User: My target is a Zn-ribbon domain-containing OB-fold protein from Alphaproteobacteria: MEEEKKASPTPRPLFQEAGTGALPDHPALFGGRCENCGFMFFPMQKYGCESCGSVKLTECVLTGRGKILTLAKVHEHKGPGREAPFTVAAVQLDDGPMVRALLDAATADETKYGDTVVTKLIPETRPNRGPYDLRFTRQAS

The starting design is a 71-residue minibinder: GAERLPSSLIGARRIRVDGLLLTPHYDDGYWTSVEVRDPRTGRVVEPFIDDIAHMSEDDLVDEAIRLFRAQ

How does it sit?

Advisor: Its first strand lies along the target, with binder Ile10 and Arg16 making backbone hydrogen bonds to target Arg100 and Gly48. Binder Ile15, Val17 and Val61 gather around target Tyr47, while binder Asp27 and Asp28 meet target arginines. All structures and outcomes here are computed predictions, not measurements.

User: What does Ala2→Pro/Asp18→Glu/Asp58→Glu do to the binder?

Advisor: Of these, only Asp58 has steady contacts: a salt bridge to target Lys46 and hydrogen bonds to Tyr47. The mutant is predicted to be beneficial and becomes the reference, the design that subsequent mutations build on. Glu58 only grazes those partners, but the pose shifts and binder Ser7 bonds to target Aspartate 133. No single mutation can be credited.

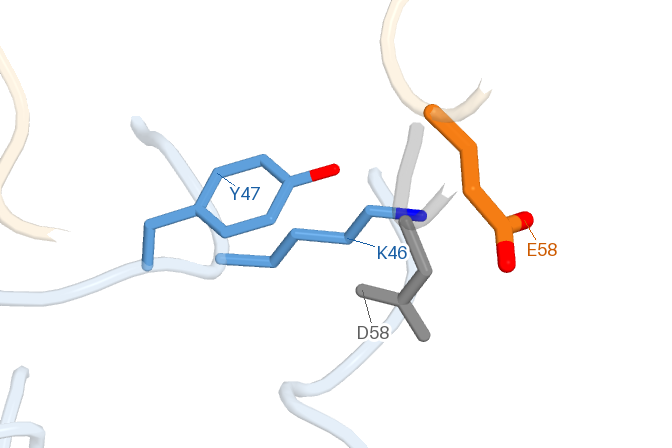
Asp58→Glu beside target Lys46 and Tyr47, with the old side chain gray, the new one orange and target residues blue. The close-ups each come from a single predicted structure, whose polar contacts are dashed; the text counts only contacts that most of the models share.

User: What about Arg4→Lys/Ile15→Asn/Arg16→Phe?

Advisor: Arg4 brushes target Arg12 and Leu14, Ile15 rests on target Gln45 and Tyr47, and Arg16 bonds to the target backbone at Gly48 and Glu50. This combination is expected to hurt badly. No reliable pose emerges, so losing Ile15's nonpolar packing is only a possible cause.

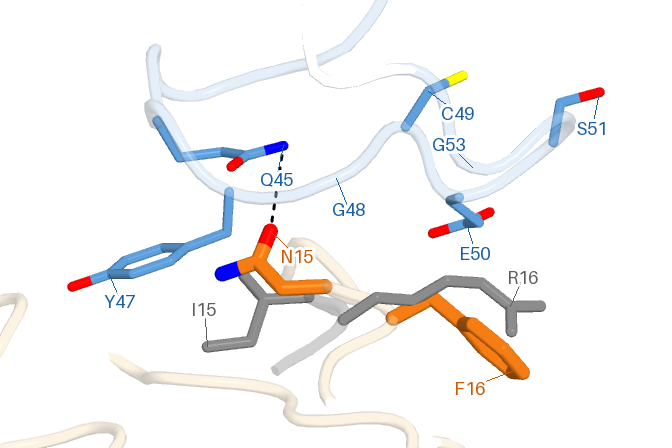
Arg16→Phe and Ile15→Asn with target Gln45, Tyr47, Gly48 and Glu50.

User: And Arg4→Gly/Ile10→Tyr/Arg16→Tyr?

Advisor: Arg4 and Arg16 sit as before, and Ile10 lies against target Arg82 and Val88. The prediction is neutral, so the reference stays. Both tyrosines keep the backbone pairing, to target Arg100 and Gly48, which probably explains the tolerance.

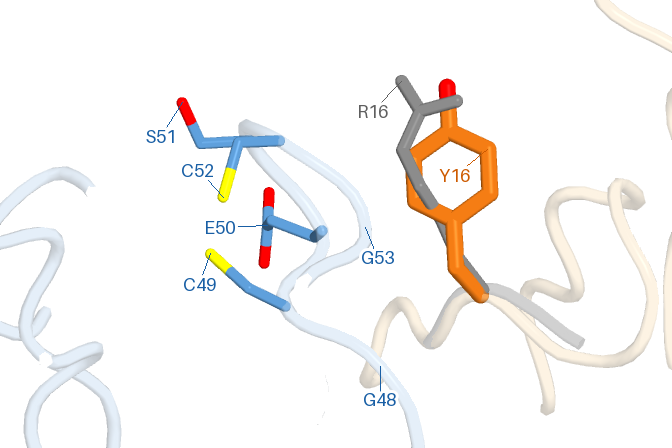
Arg16→Tyr beside target Gly48 through Gly53.

User: How does Leu21→Glu fare?

Advisor: Leu21 lightly touches target Glu50. Replacing it is predicted to be deleterious. Glu21 finds no steady partner, the pose moves, and binder Asp27 loses its salt bridge to target Arg82. Repulsion between the two glutamates is a plausible cause.

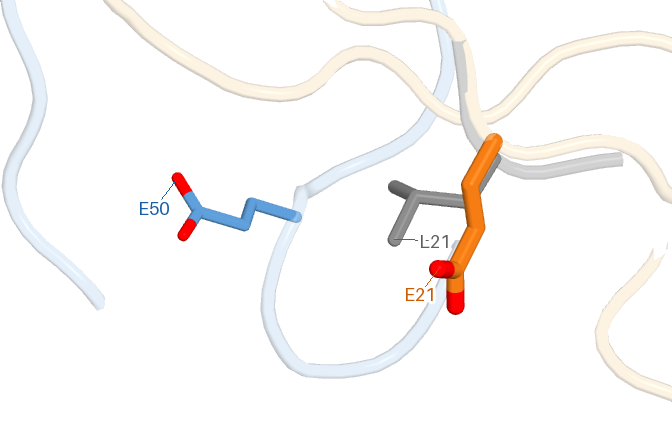
Leu21→Glu with target Glu50.

User: What happens with Ser8→Glu/Tyr26→Ala/Val61→Leu?

Advisor: Ser8 bonds to the target backbone at Leu102 and Leu134, Tyr26 grazes target Pro43, and Val61 meets target Tyr47. The mutant is expected to hurt. Glu8 trades its bonds for a salt bridge to target Arg82, Ala26 loses contact, and Leu61 keeps its packing. The trade at position 8 may be the costly part.

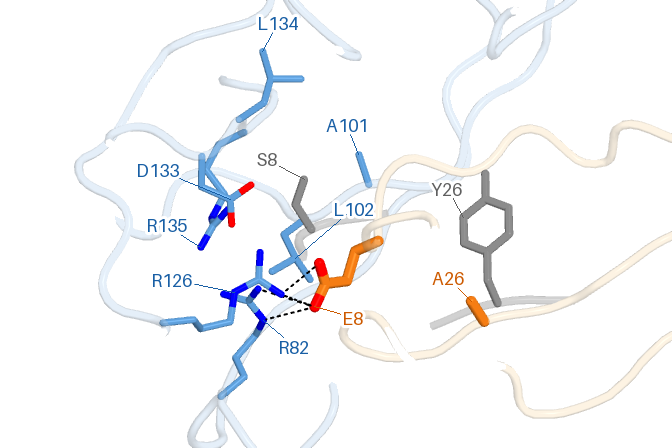
Ser8→Glu and Tyr26→Ala with target Arg82, Leu102 and Leu134.

User: And Pro24→Met?

Advisor: Pro24, in the second strand, has no steady target contact. The mutation is expected to help and joins the reference. Met24 has none either, although binder Tyr30 gains a hydrogen bond to target Arg129. Proline lacks the amide hydrogen used in strand pairing, so the benefit may come through the binder's own sheet.

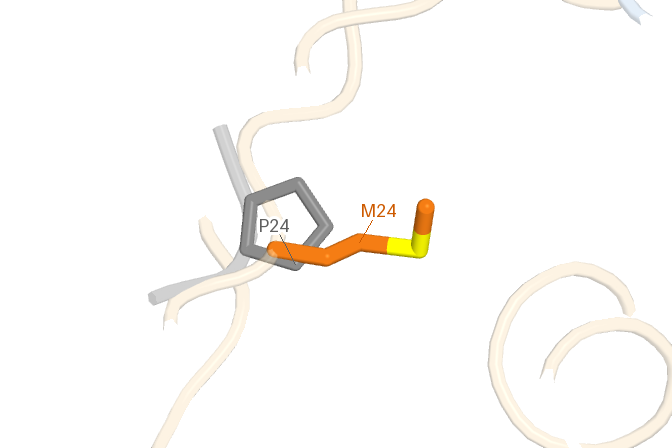
Pro24→Met, with no target residue close enough to draw.

User: What of Arg4→Gln/Tyr30→Phe/Glu57→Val?

Advisor: Arg4 skims target Pro11 and Leu14, Tyr30 contacts target Pro80 and Arg129, and Glu57 leans on target Tyr47. These changes are predicted to be neutral and are not kept. Gln4 settles against target Pro11, perhaps offsetting Phe30's missing hydrogen bond and Val57's lighter contact.

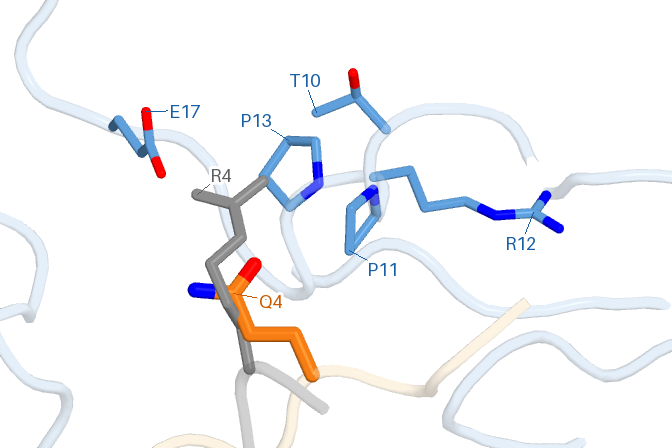
Arg4→Gln near target Thr10 through Pro13.

User: How about Ile10→Trp?

Advisor: Ile10 touches target Arg82 and Val88 and pairs with the Arg100 backbone. Essentially no change is expected, and isoleucine stays. Tryptophan keeps the pairing and spreads across target Phe86, Val88, Arg100 and Leu102, but binder Asp27 loses its bridge to target Arg82, possibly cancelling the gain.

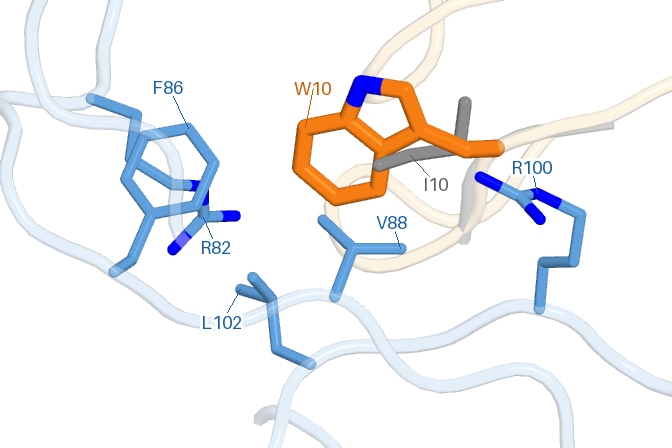
Ile10→Trp among target Arg82, Phe86, Val88, Arg100 and Leu102.

User: And Arg4→Ile/Val17→Phe/Val61→Leu?

Advisor: Arg4 makes only glancing contacts, while both valines press against target Tyr47. This mutant is predicted to be neutral, leaving the reference unchanged. The pose shifts, Ile4 meets target Leu14, and Phe17 and Leu61 still reach target Tyr47, suggesting that this patch accepts larger nonpolar groups.

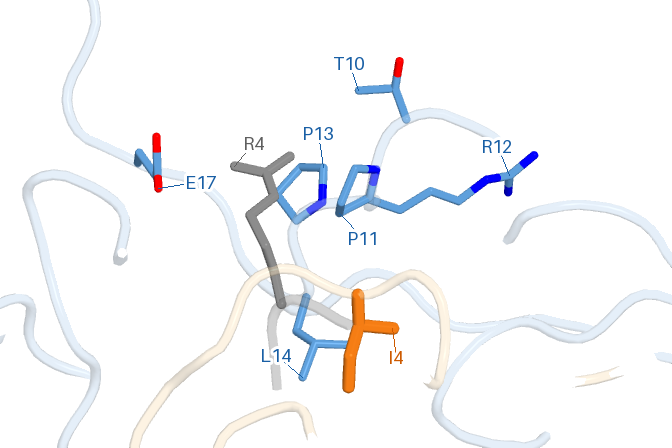
Arg4→Ile near target Thr10 through Leu14.

User: What does Leu9→Glu do?

Advisor: Leu9 sits against target Phe42. The swap is expected to hurt. Glu9 only brushes that ring and target Val99 to Ala101, and binder Arg13 loses its bond to target Met44. A carboxylate probably suits this largely nonpolar spot poorly.

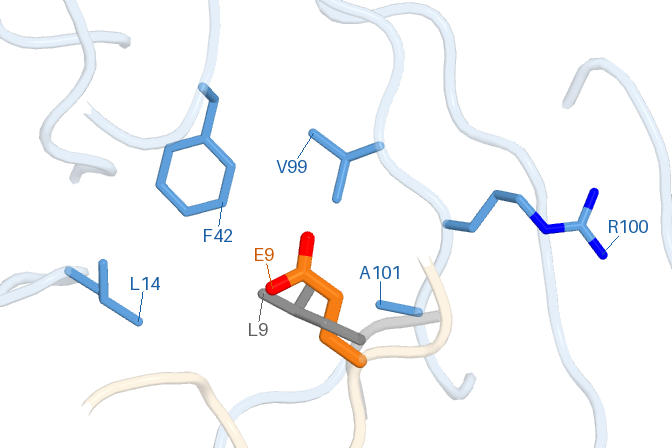
Leu9→Glu with target Phe42, Val99, Arg100 and Ala101.

User: And Arg4→Lys/Leu5→Val/Ser8→Val?

Advisor: Arg4 and Leu5 graze target Leu14, and Ser8 bonds to target Leu102 and Leu134. The predicted effect is deleterious. Lys4 and Val5 lose contact, while Val8 merely rests on target Asp133. Lost hydrogen bonding at position 8 is again a suspect, though not isolated.

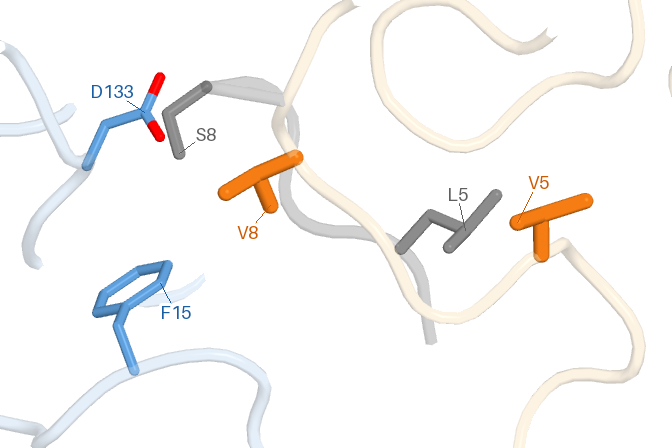
Ser8→Val and Leu5→Val near target Phe15 and Asp133, with the old binder laid onto the new pose.

User: What about Leu9→Arg/Ile15→Val/Asp28→Pro?

Advisor: Leu9 meets target Phe42, Ile15 meets target Gln45 and Tyr47, and Asp28 forms salt bridges with target Arg82 and Arg126. Together, the mutations are expected to hurt. In a shifted pose Val15 keeps its partners, but Arg9 approaches the like charge of target Arg100 and Pro28 cannot form the bridges. Either could explain the result.

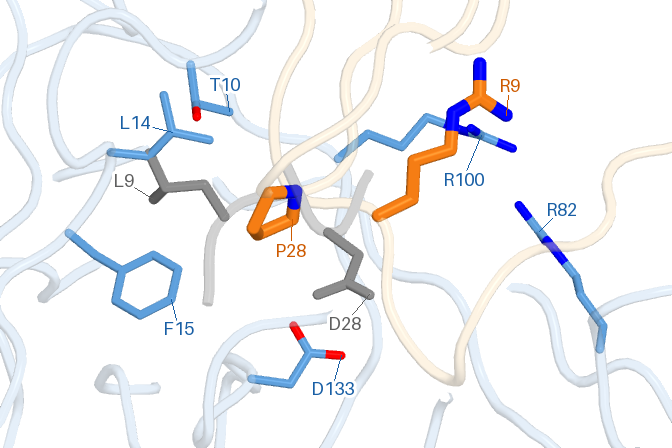
Asp28→Pro and Leu9→Arg near target Arg82 and Arg100, with the old binder laid onto the new pose.

User: How does Glu3→Pro fare?

Advisor: Glu3, in the N-terminal loop, has no steady partner. Proline is predicted to be beneficial and enters the reference. The pose shifts so that binder Pro3, Pro6 and Ser7 engage target Arg129, and binder Pro2 meets target Asn128. A stiffer loop may favor this arrangement.

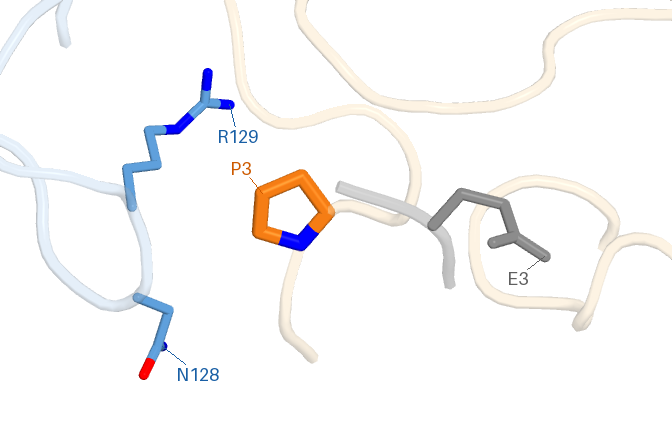
Glu3→Pro beside target Asn128 and Arg129, with the old binder laid onto the new pose.

User: And Pro3→Gly/Asp28→Glu/Val61→Ile?

Advisor: Pro3 lies on target Arg129, Asp28 bridges target Arg82, Arg126 and Arg129, and Val61 touches target Tyr47. This set is expected to hurt. Ile61 keeps its contact, but Gly3 has none, and Glu28 retains only the Arg82 bridge while bonding to target His77. A looser loop and a longer acid may both contribute.

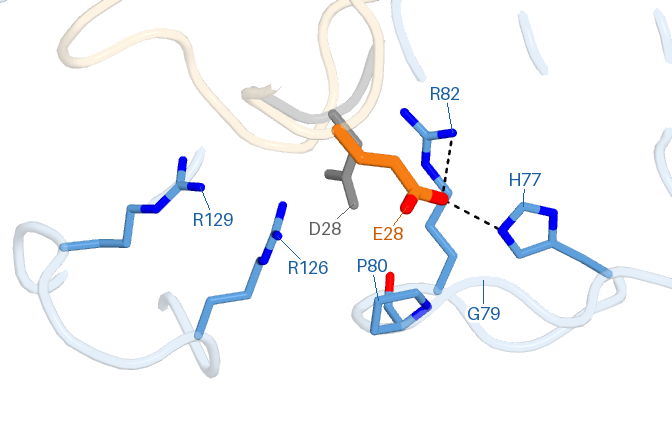
Asp28→Glu with target His77, Arg82, Arg126 and Arg129.

User: What does Glu58→Asn change?

Advisor: Glu58, on the helix, just reaches target Tyr47. The mutation is predicted to be neutral and is not carried forward. Asn58 hydrogen-bonds to target Lys46 and Tyr47, but such bonds may simply replace ones to water.

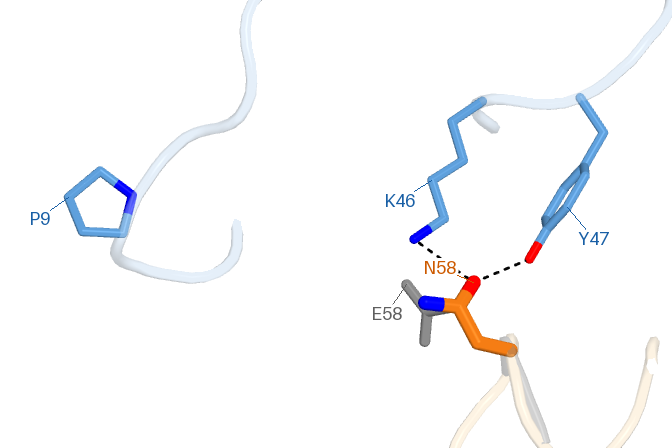
Glu58→Asn with target Pro9, Lys46 and Tyr47.

User: How about Ser8→Met/Arg16→His/Asp28→Asn?

Advisor: Ser8 now bonds to target Asp133 and Arg135, Arg16 to target Gly48 and Glu50, and Asp28 to the target's arginine cluster. The mutant is predicted to be strongly deleterious. His16 preserves the backbone pairing, but Met8 moves onto target Ala101, Leu134 and Phe136, and Asn28 makes no salt bridges. Losing both hydroxyl and charge is the likely problem.

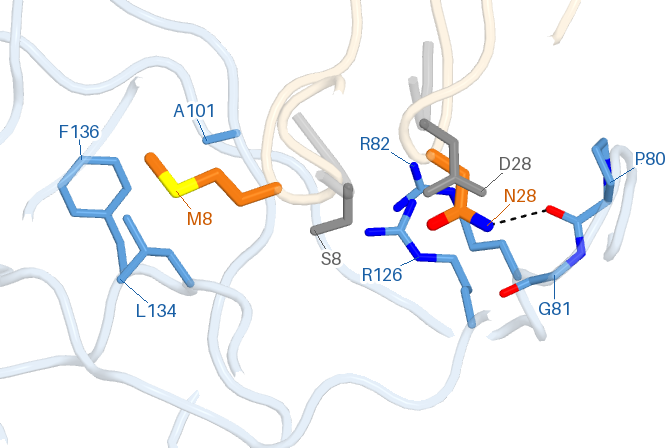
Ser8→Met and Asp28→Asn with target Arg82, Ala101, Arg126, Leu134 and Phe136.

User: And Pro3→Glu/Ser7→Lys/Glu18→Asp?

Advisor: Pro3 and the Ser7 backbone engage target Arg129, while Glu18 has no steady partner. These mutations are expected to hurt. Glu3 and Asp18 make no lasting contact, Lys7 lies against target Asp133, and the loop's prolines leave target Asn128 and Arg129. That fits a role for Pro3 in organizing the loop.

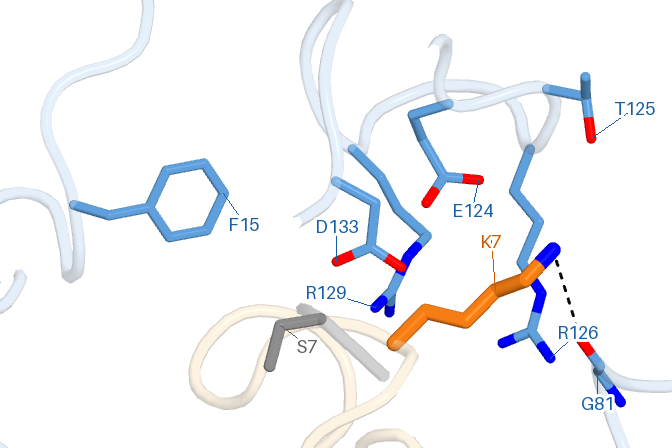
Ser7→Lys near target Arg126, Arg129 and Asp133.

User: Which design is best overall?

Advisor: The reference carrying Ala2→Pro/Glu3→Pro/Asp18→Glu/Pro24→Met/Asp58→Glu is predicted to be far better than the start, with a confidently modelled interface: GPPRLPSSLIGARRIRVEGLLLTMHYDDGYWTSVEVRDPRTGRVVEPFIDDIAHMSEEDLVDEAIRLFRAQ

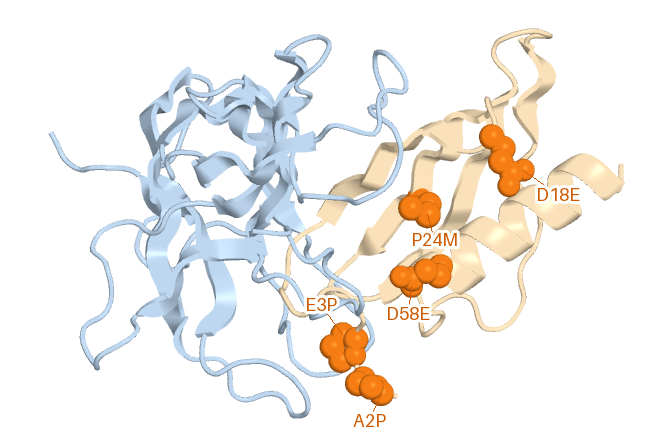
The final complex, with the target pale blue, the binder pale orange and the changed side chains as orange spheres.

User: What does this target want from a binder?

Advisor: The predictions favor a strand held by backbone bonds from binder positions 10 and 16 to target Arg100 and Gly48, with some freedom in those side chains. They favor leucine at binder position 9 against target Phe42, and nonpolar residues at 15, 17 and 61 around target Tyr47. Serine at binder position 8 and aspartate at 28 appear to suit target Asp133 and the nearby arginines, though neither is changed alone. Proline is favored at binder position 3, and methionine over proline at 24.

The predictions argue against charge at binder position 9, an acid at 21 near target Glu50, and probably a polar residue at 15. Extra bulk at 10 or extra hydrogen bonds at 58 bring no expected gain.